An antibody Fv against a bacterial nucleotidyl transferase domain

A tyrosine on one of the target's helices lay against both chains of the starting antibody, at a site built from helix, strand and loop. The target was a bacterial polymerase nucleotidyl transferase domain-containing protein. All structures and binding effects described here were computed, not measured.

Target sequence: MDGGVEVNVLSETIRKEIRPRLEKAFRGRFRGALLFGSEARNEAGEDSDLDLMVLLEAPVRLGRDLETIVRALYPLQLQVDRPIHALPVSSDAFEAGEYGIYRNARREGCYL

Starting Fv: VH: QVQLVQSGAEVKKPGASVKVSCKASGYTFIFYLMQWVRQAPGQGLEWMGEINPKNGNTEYTENFKDRVTMTRDTSTSTVYMELSSLRSEDTAVYYCARLEILSIVQLALFVWGQGTLVTVSS VL: DIQMTQSPSSLSASVGDRVTITCGASENVLDVLNWYQQKPGKAPKLLIYGASSLADGVPSRFSGSGSGTDFTLTISSLQPEDFATYYCQNVLRTPHTFGQGTKVEIK

Backbone model:
């Protein structure tokens, strides 16, 4: 499998740089990050989004926490051809599986 | 065929309240923030606030936070914007719009309601 | 709050003209900025998102550029349907403030 190595290398590079940036930005609120959707299922096409959940200590304030994510990950977005799509999520709500997207991400996601 | 359909025009007196509805269809309601934007006659667009339909959390522009309340009913896929203590300068068209997040740097209001004219006159 | 200042407030132009509208932000908004077109009696219509990405169905004569605090919307060859009011919008930080608008009128 020759073409698959290039896709995996891109994912490993993204993994190595995403978590440290988020950890620095959120400090003690940071609880984890995972890829989900097509990238987590290894089904990503050439222009598939990179879908990311950012797990945080509550309360999550979507607007403010999204700005923090943007500032942390903007340099990476400049380096990759694929849109980064990030969702800040309460770690407690995620672990409880409050919504179907959380349950799917827990089942299929890749922790960074 | 994402659609946002707003309630009809309203005429109010100063000091009254108005509650505008915005019914969403064609998508999963709780996955997208809903924003409210108003436009006074002959004036520009003014961002009022947003609601997360998943949990009901809101954020308002400082000028409105003491008078505006945004709510939602997930069973009918409807958001509401209530503005109290109305003044003549609150005469405007009020829009709901769905925030679409395509990436960490690409956020936009692709789908807008048709607008609701609220007229405040003595 | 991040203030968005458009220039000019209005302009008159002829069909075929190149039109340039600027938007200045009071703080660095990266490239997290949108442009909208609005015709009388209608809701705004998204033209540009992420400072430079064309929304689906928007003609290629529209383009956006800039980052940080200075942004430009360009219409390379003005068409009759382009006479409207144009707004920039910060979407980095709430409130997602709009510029005051630029009215493009027929000369």
């Amino acid at each position: 499998m020759d073409g698959g190595v290039e896709v995996n290398v891109l994912s490993e590079t993204i993994r190595k740089e995403i978590r440290p940036r988020l950890e620095k930005a959120f400090r003690g609120r940071f609880r984890g990050a995972l890829l989900f959707g097509s990238e987590a299922r290894n089904e990503a096409g050439e222009d598939s989004d990179l879908d990311l959940m950012v797990l945080l200590e509550a309360p999550v304030r979507l607007g403010r926490d999204l700005e923090t994510i943007v500032r942390a990950l903007y340099p990476l977005q400049l380096q990759v051809d694929r849109p980064i799509h990030a969702l800040p999520v309460s770690s407690d709500a995620f672990e409880a599986g409050e919504y179907g997207i959380y349950r799917n991400a827990r089942r299929e996601g890749c922790y960074l | 065929q994402v659609q946002l359909v707003q309630s009809g025009a309203e005429v109010k007196k100063p000091g009254a309240s108005v509650k505008v509805s915005c019914k969403a269809s064609g998508y999963t309601f709780i996955f997208y923030l809903m924003q409210w934007v108003r436009q006074a006659p002959g004036q520009g667009l003014e961002w009022m606030g947003e609601i997360n339909p998943k949990n009901g959390n809101t954020e308002y522009t400082e000028n409105f936070k003491d008078r505006v309340t945004m709510t939602r009913d997930t069973s009918t896929s409807t958001v509401y914007m209530e503005l109290s203590s109305l003044r003549s300068e609150d005469t405007a068209v009020y829009y709901c719009a769905r925030l679409e997040i395509l990436s960490i740097v690409q956020l936009a209001l692709f789908v807008w309601g048709q607008g609701t004219l609220v007229t405040v006159s003595s | 709050d991040i203030q968005m200042t458009q220039s000019p407030s209005s302009l008159s132009a002829s069909v075929g003209d190149r039109v340039t509208i600027t938007c200045g932000a009071s703080e660095n908004v990266l490239d997290v900025l949108n442009w909208y077109q609005q015709k009388p009696g209608k809701a705004p219509k998204l033209l540009i998102y992420g400072a430079s990405s064309l929304a689906d169905g928007v003609p290629s004569r529209f383009s956006g550029s800039g980052s940080g605090t200075d942004f430009t919307l360009t219409i390379s060859s003005l068409q009759p349907e382009d006479f409207a009011t144009y707004y920039c919008q910060n979407v980095l930080r709430t409130p997602h403030t709009f510029g005051q608008g630029t009215k493009v009128e027929i000369k």

HC and LC mark the binder's heavy and light variable domains, each numbered sequentially. Every step was made on the incumbent, the best design up to that point.

Under HC I30V, the first replacement, predicted affinity stayed about level. The CDR-H1 isoleucine had rested against target Y99, whereas the shorter valine made no lasting contact. That contact apparently counted for little, and isoleucine stayed.

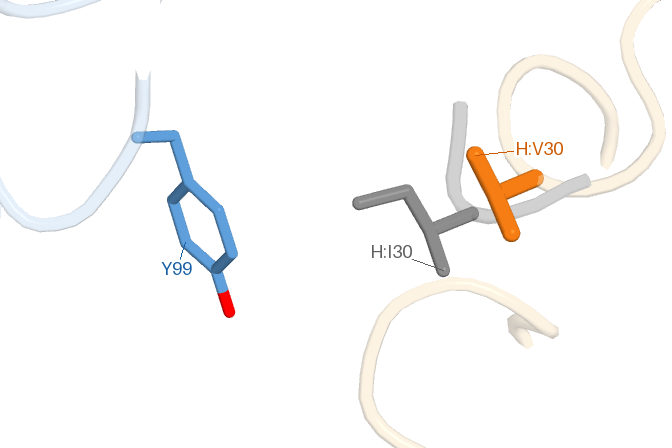
HC I30V is shown near target Y99, with the old side chain gray, the new one orange and the target blue. Here and below, any dashes link polar atoms that lie close in one sampled model; a bond that most other predictions lack is treated as absent in the text.

The variant combining HC E50T, HC Q106V and LC L92F was a worse predicted binder than the incumbent and was dropped. The heavy-chain residues had only grazed target G63 and P83, while LC L92 had lain against target E67 and V70. No reliable bound model emerged, and no single replacement could be blamed.

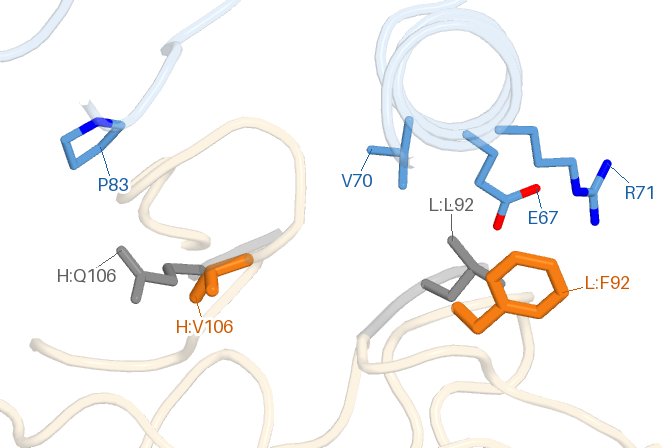
LC L92F and HC Q106V are shown with target E67, V70, R71 and P83.

The effect of HC F31Y, I104F and V105L on modelled engagement was a large reduction. HC F31 had lacked a stable contact, and HC V105 had met target Y74. HC I104, in CDR-H3, had nestled among target V70, L73, Q77, I84 and A86, forming a main-chain hydrogen bond with I84. A ring may have crowded this largely nonpolar pocket, but the discarded variant's placement was uncertain.

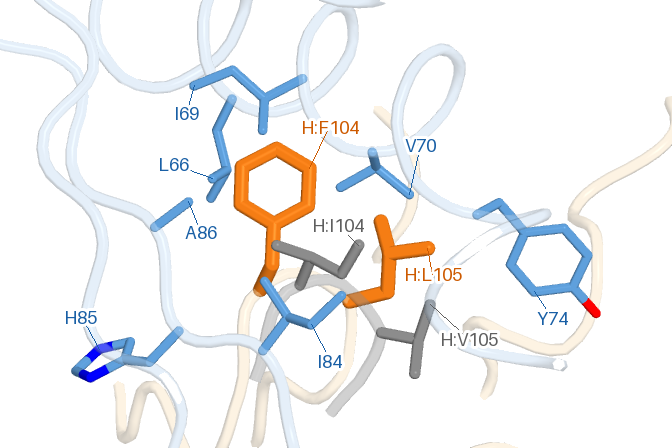
HC I104F and V105L are overlaid on the earlier pose, near target V70, Y74 and I84.

With LC D31M engineered in, the target was predicted to find the binder a tighter partner. Both side chains lay against target Y74, but methionine's flexible, uncharged chain probably suited the aromatic ring better than a carboxylate, which is costly to strip of water. HC I101 also gained contact with target L66, and HC V105 with target Q77. This became the incumbent.

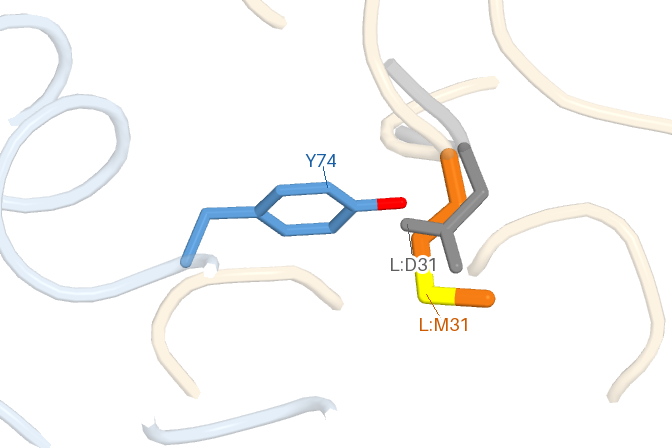
LC D31M is shown beside target Y74.

Under HC S103Y, computed affinity fell steeply. The serine had sat against target P83, just beside the main-chain bond to target I84. Tyrosine gave no trustworthy pose, perhaps for lack of room, and serine was retained.

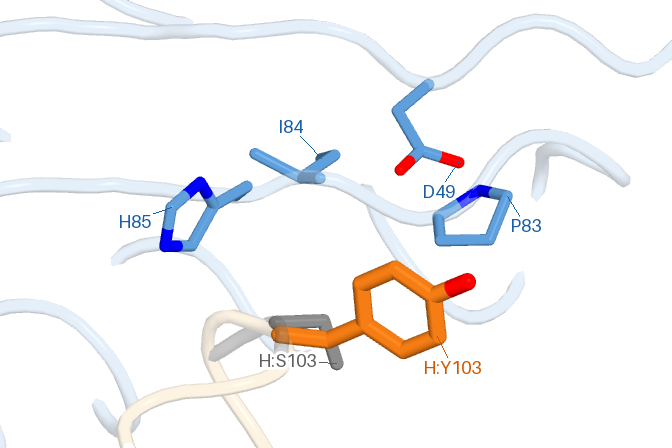
HC S103Y is shown with target D49, P83, I84 and H85.

The LC R93W variant was a far worse predicted binder than the incumbent. The CDR-L3 arginine had formed a salt bridge with target E67, despite the like charge of target R71 nearby. The variant could not be placed with confidence, and lost charge pairing, added bulk or both may have been responsible. Arginine stayed.

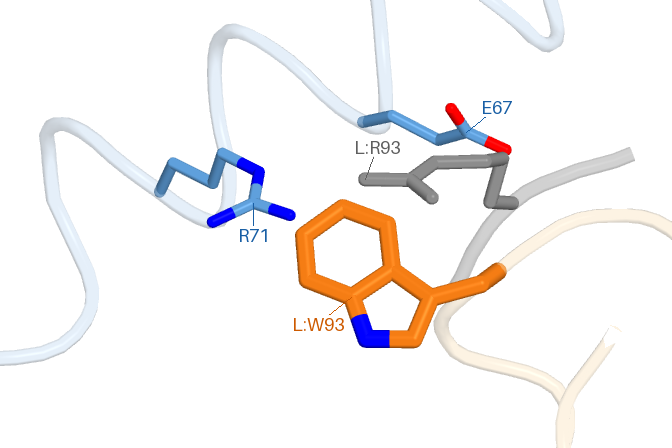
LC R93W is shown with target E67 and R71.

HC L33V improved modelled engagement and was carried forward. Leucine and the smaller valine both made nonpolar contact with target L62, while HC I101 lost its contact with target L66. These contacts did not explain the gain.

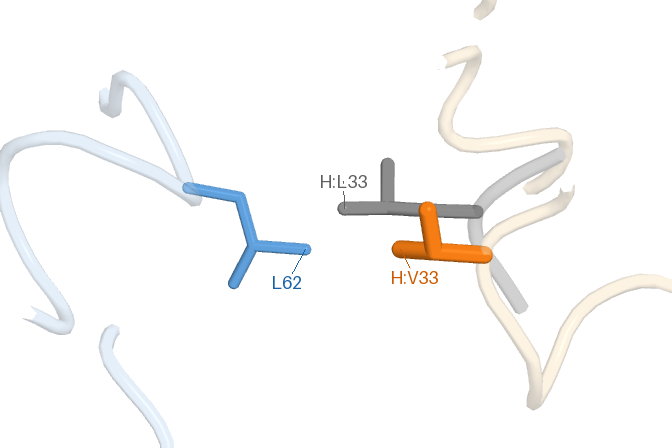
HC L33V is shown beside target L62.

With HC E59T and S103H built in, the binder was expected to be a much looser partner. The glutamate had merely brushed target G63 and R64, and the serine had met target P83. No dependable pose remained, and the pair was rejected. A second ring at HC 103 again suggested crowding, although its effect was not isolated.

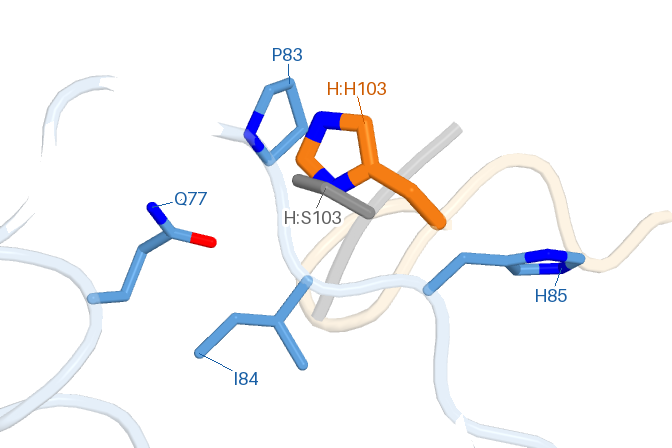
HC S103H is shown with target Q77, P83, I84 and H85.

Under HC K54Y, predicted affinity moved downward, and the incumbent stood. The CDR-H2 lysine had lain against target Y99 and made a hydrogen bond to it involving the backbone. Tyrosine kept the packing without the bond, and HC V105 lost target Q77. The rigid ring may have fitted this loop poorly.

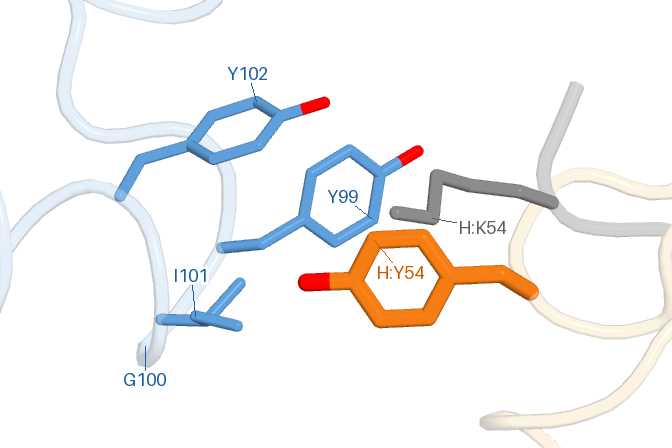
HC K54Y is shown with target Y99, G100, I101 and Y102.

The variant carrying HC S103Q and I104W was a far worse binder by prediction and was set aside. Both replacements enlarged residues that had fitted against target P83 and the neighboring pocket. Overfilling was plausible, but the complex was too uncertain to show it.

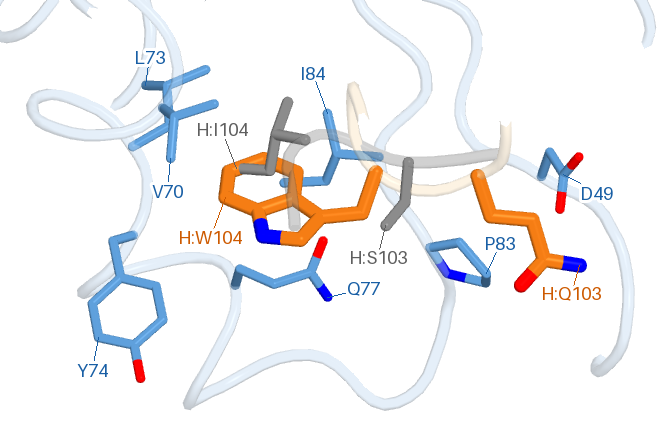
HC S103Q and I104W are shown with target V70, L73, Y74, Q77, P83 and I84.

Together, HC K54L and N55D improved computed engagement, and both joined the incumbent. Leucine lay against target Y99 without the lysine's hydrogen bond, so that bond appeared dispensable. Aspartate brushed the same tyrosine, where asparagine had made no persistent contact, and HC F31 reached target I101. An aliphatic partner may have suited the ring, though the credit could not be divided.

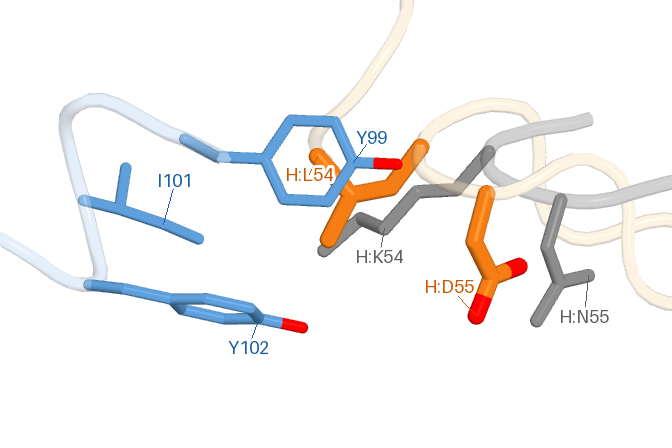
HC K54L and N55D are shown with target Y99, I101 and Y102.

Given HC N57Y and I104K, the binder was predicted to be a much looser partner. The tyrosine exchanged a hydrogen bond to the backbone of target V60 for packing against target R61. The lysine kept only target Q77, giving up the nonpolar pocket and the main-chain bond, probably because burying a charge there was unfavorable. The pose shifted, with new contacts from HC F31 and N52 but losses at target E67, Y74 and H85. Neither replacement was kept.

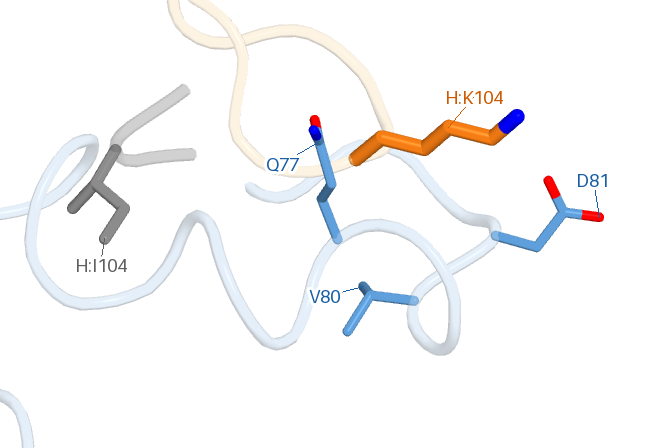
HC I104K is shown near target Q77, V80 and D81, with the old binder overlaid on the new pose.

Under HC S103N, LC L92A and LC T94Y, predicted affinity scarcely moved, leaving the incumbent in place. The compact asparagine still met target P83. Alanine lost the leucine's hold on target E67 and V70, while tyrosine, replacing a threonine that had grazed target G63, covered G63 and R64 and made a backbone hydrogen bond with E67. A new salt bridge from HC E59 to target R61 and other gains may have offset losses at target L62, H85 and I101.

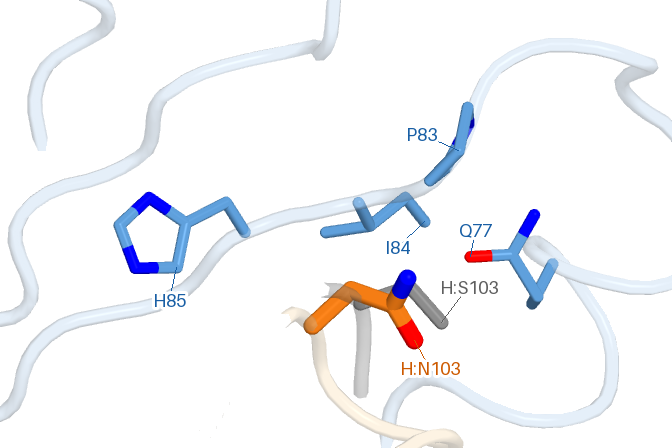
HC S103N is shown with target Q77, P83, I84 and H85.

The variant with HC Y32T, HC N52D and LC V32L was a better predicted binder and became the incumbent. Neither residue at HC 32 held a contact. HC D52 settled against target L62, and the longer LC L32 against target V70, where their predecessors had made only glancing contact. HC F31 moved from target I101 to F36 and H85, HC I30 reached target I101, and HC I101 lost a backbone hydrogen bond with target H85. Broader packing may have helped, but no replacement was tested alone.

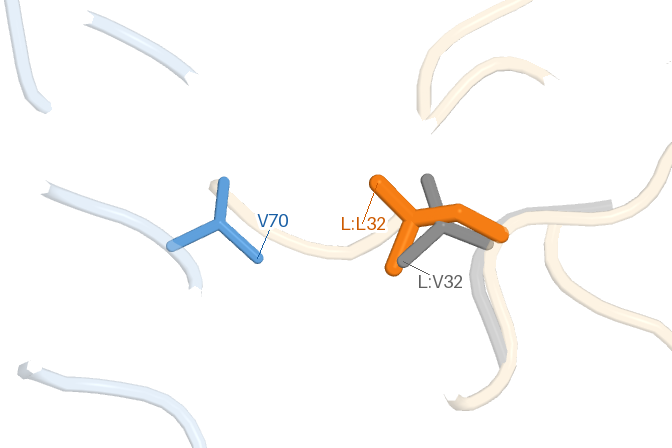
LC V32L is shown beside target V70.

This design was the best overall, with a confidently modelled interface and far better predicted binding than the start. It carried HC Y32T, L33V, N52D, K54L and N55D, with LC D31M and V32L.

Final Fv: VH: QVQLVQSGAEVKKPGASVKVSCKASGYTFIFTVMQWVRQAPGQGLEWMGEIDPLDGNTEYTENFKDRVTMTRDTSTSTVYMELSSLRSEDTAVYYCARLEILSIVQLALFVWGQGTLVTVSS VL: DIQMTQSPSSLSASVGDRVTITCGASENVLMLLNWYQQKPGKAPKLLIYGASSLADGVPSRFSGSGSGTDFTLTISSLQPEDFATYYCQNVLRTPHTFGQGTKVEIK

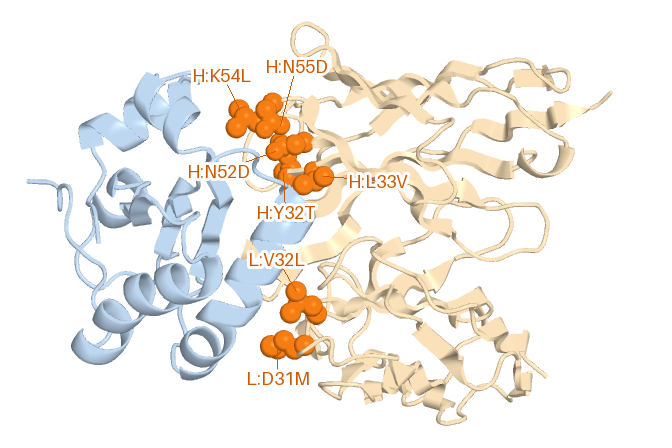
The final complex is shown with the target pale blue, the binder pale orange and the replaced side chains as orange spheres.

The predictions favored isoleucine at HC 104, filling the pocket of target V70, L73, Q77 and I84, with a small neighbor at HC 103 and arginine at LC 93 opposite target E67. Around this core they favored nonpolar, nonaromatic side chains: methionine at LC 31 on target Y74, valine at HC 33 on target L62 and, as parts of combined replacements, leucines at HC 54 on target Y99 and LC 32 on target V70. They disfavored aromatic replacements at HC 54, HC 103 and LC 93, and every tested combination that put a ring or a charge at HC 104.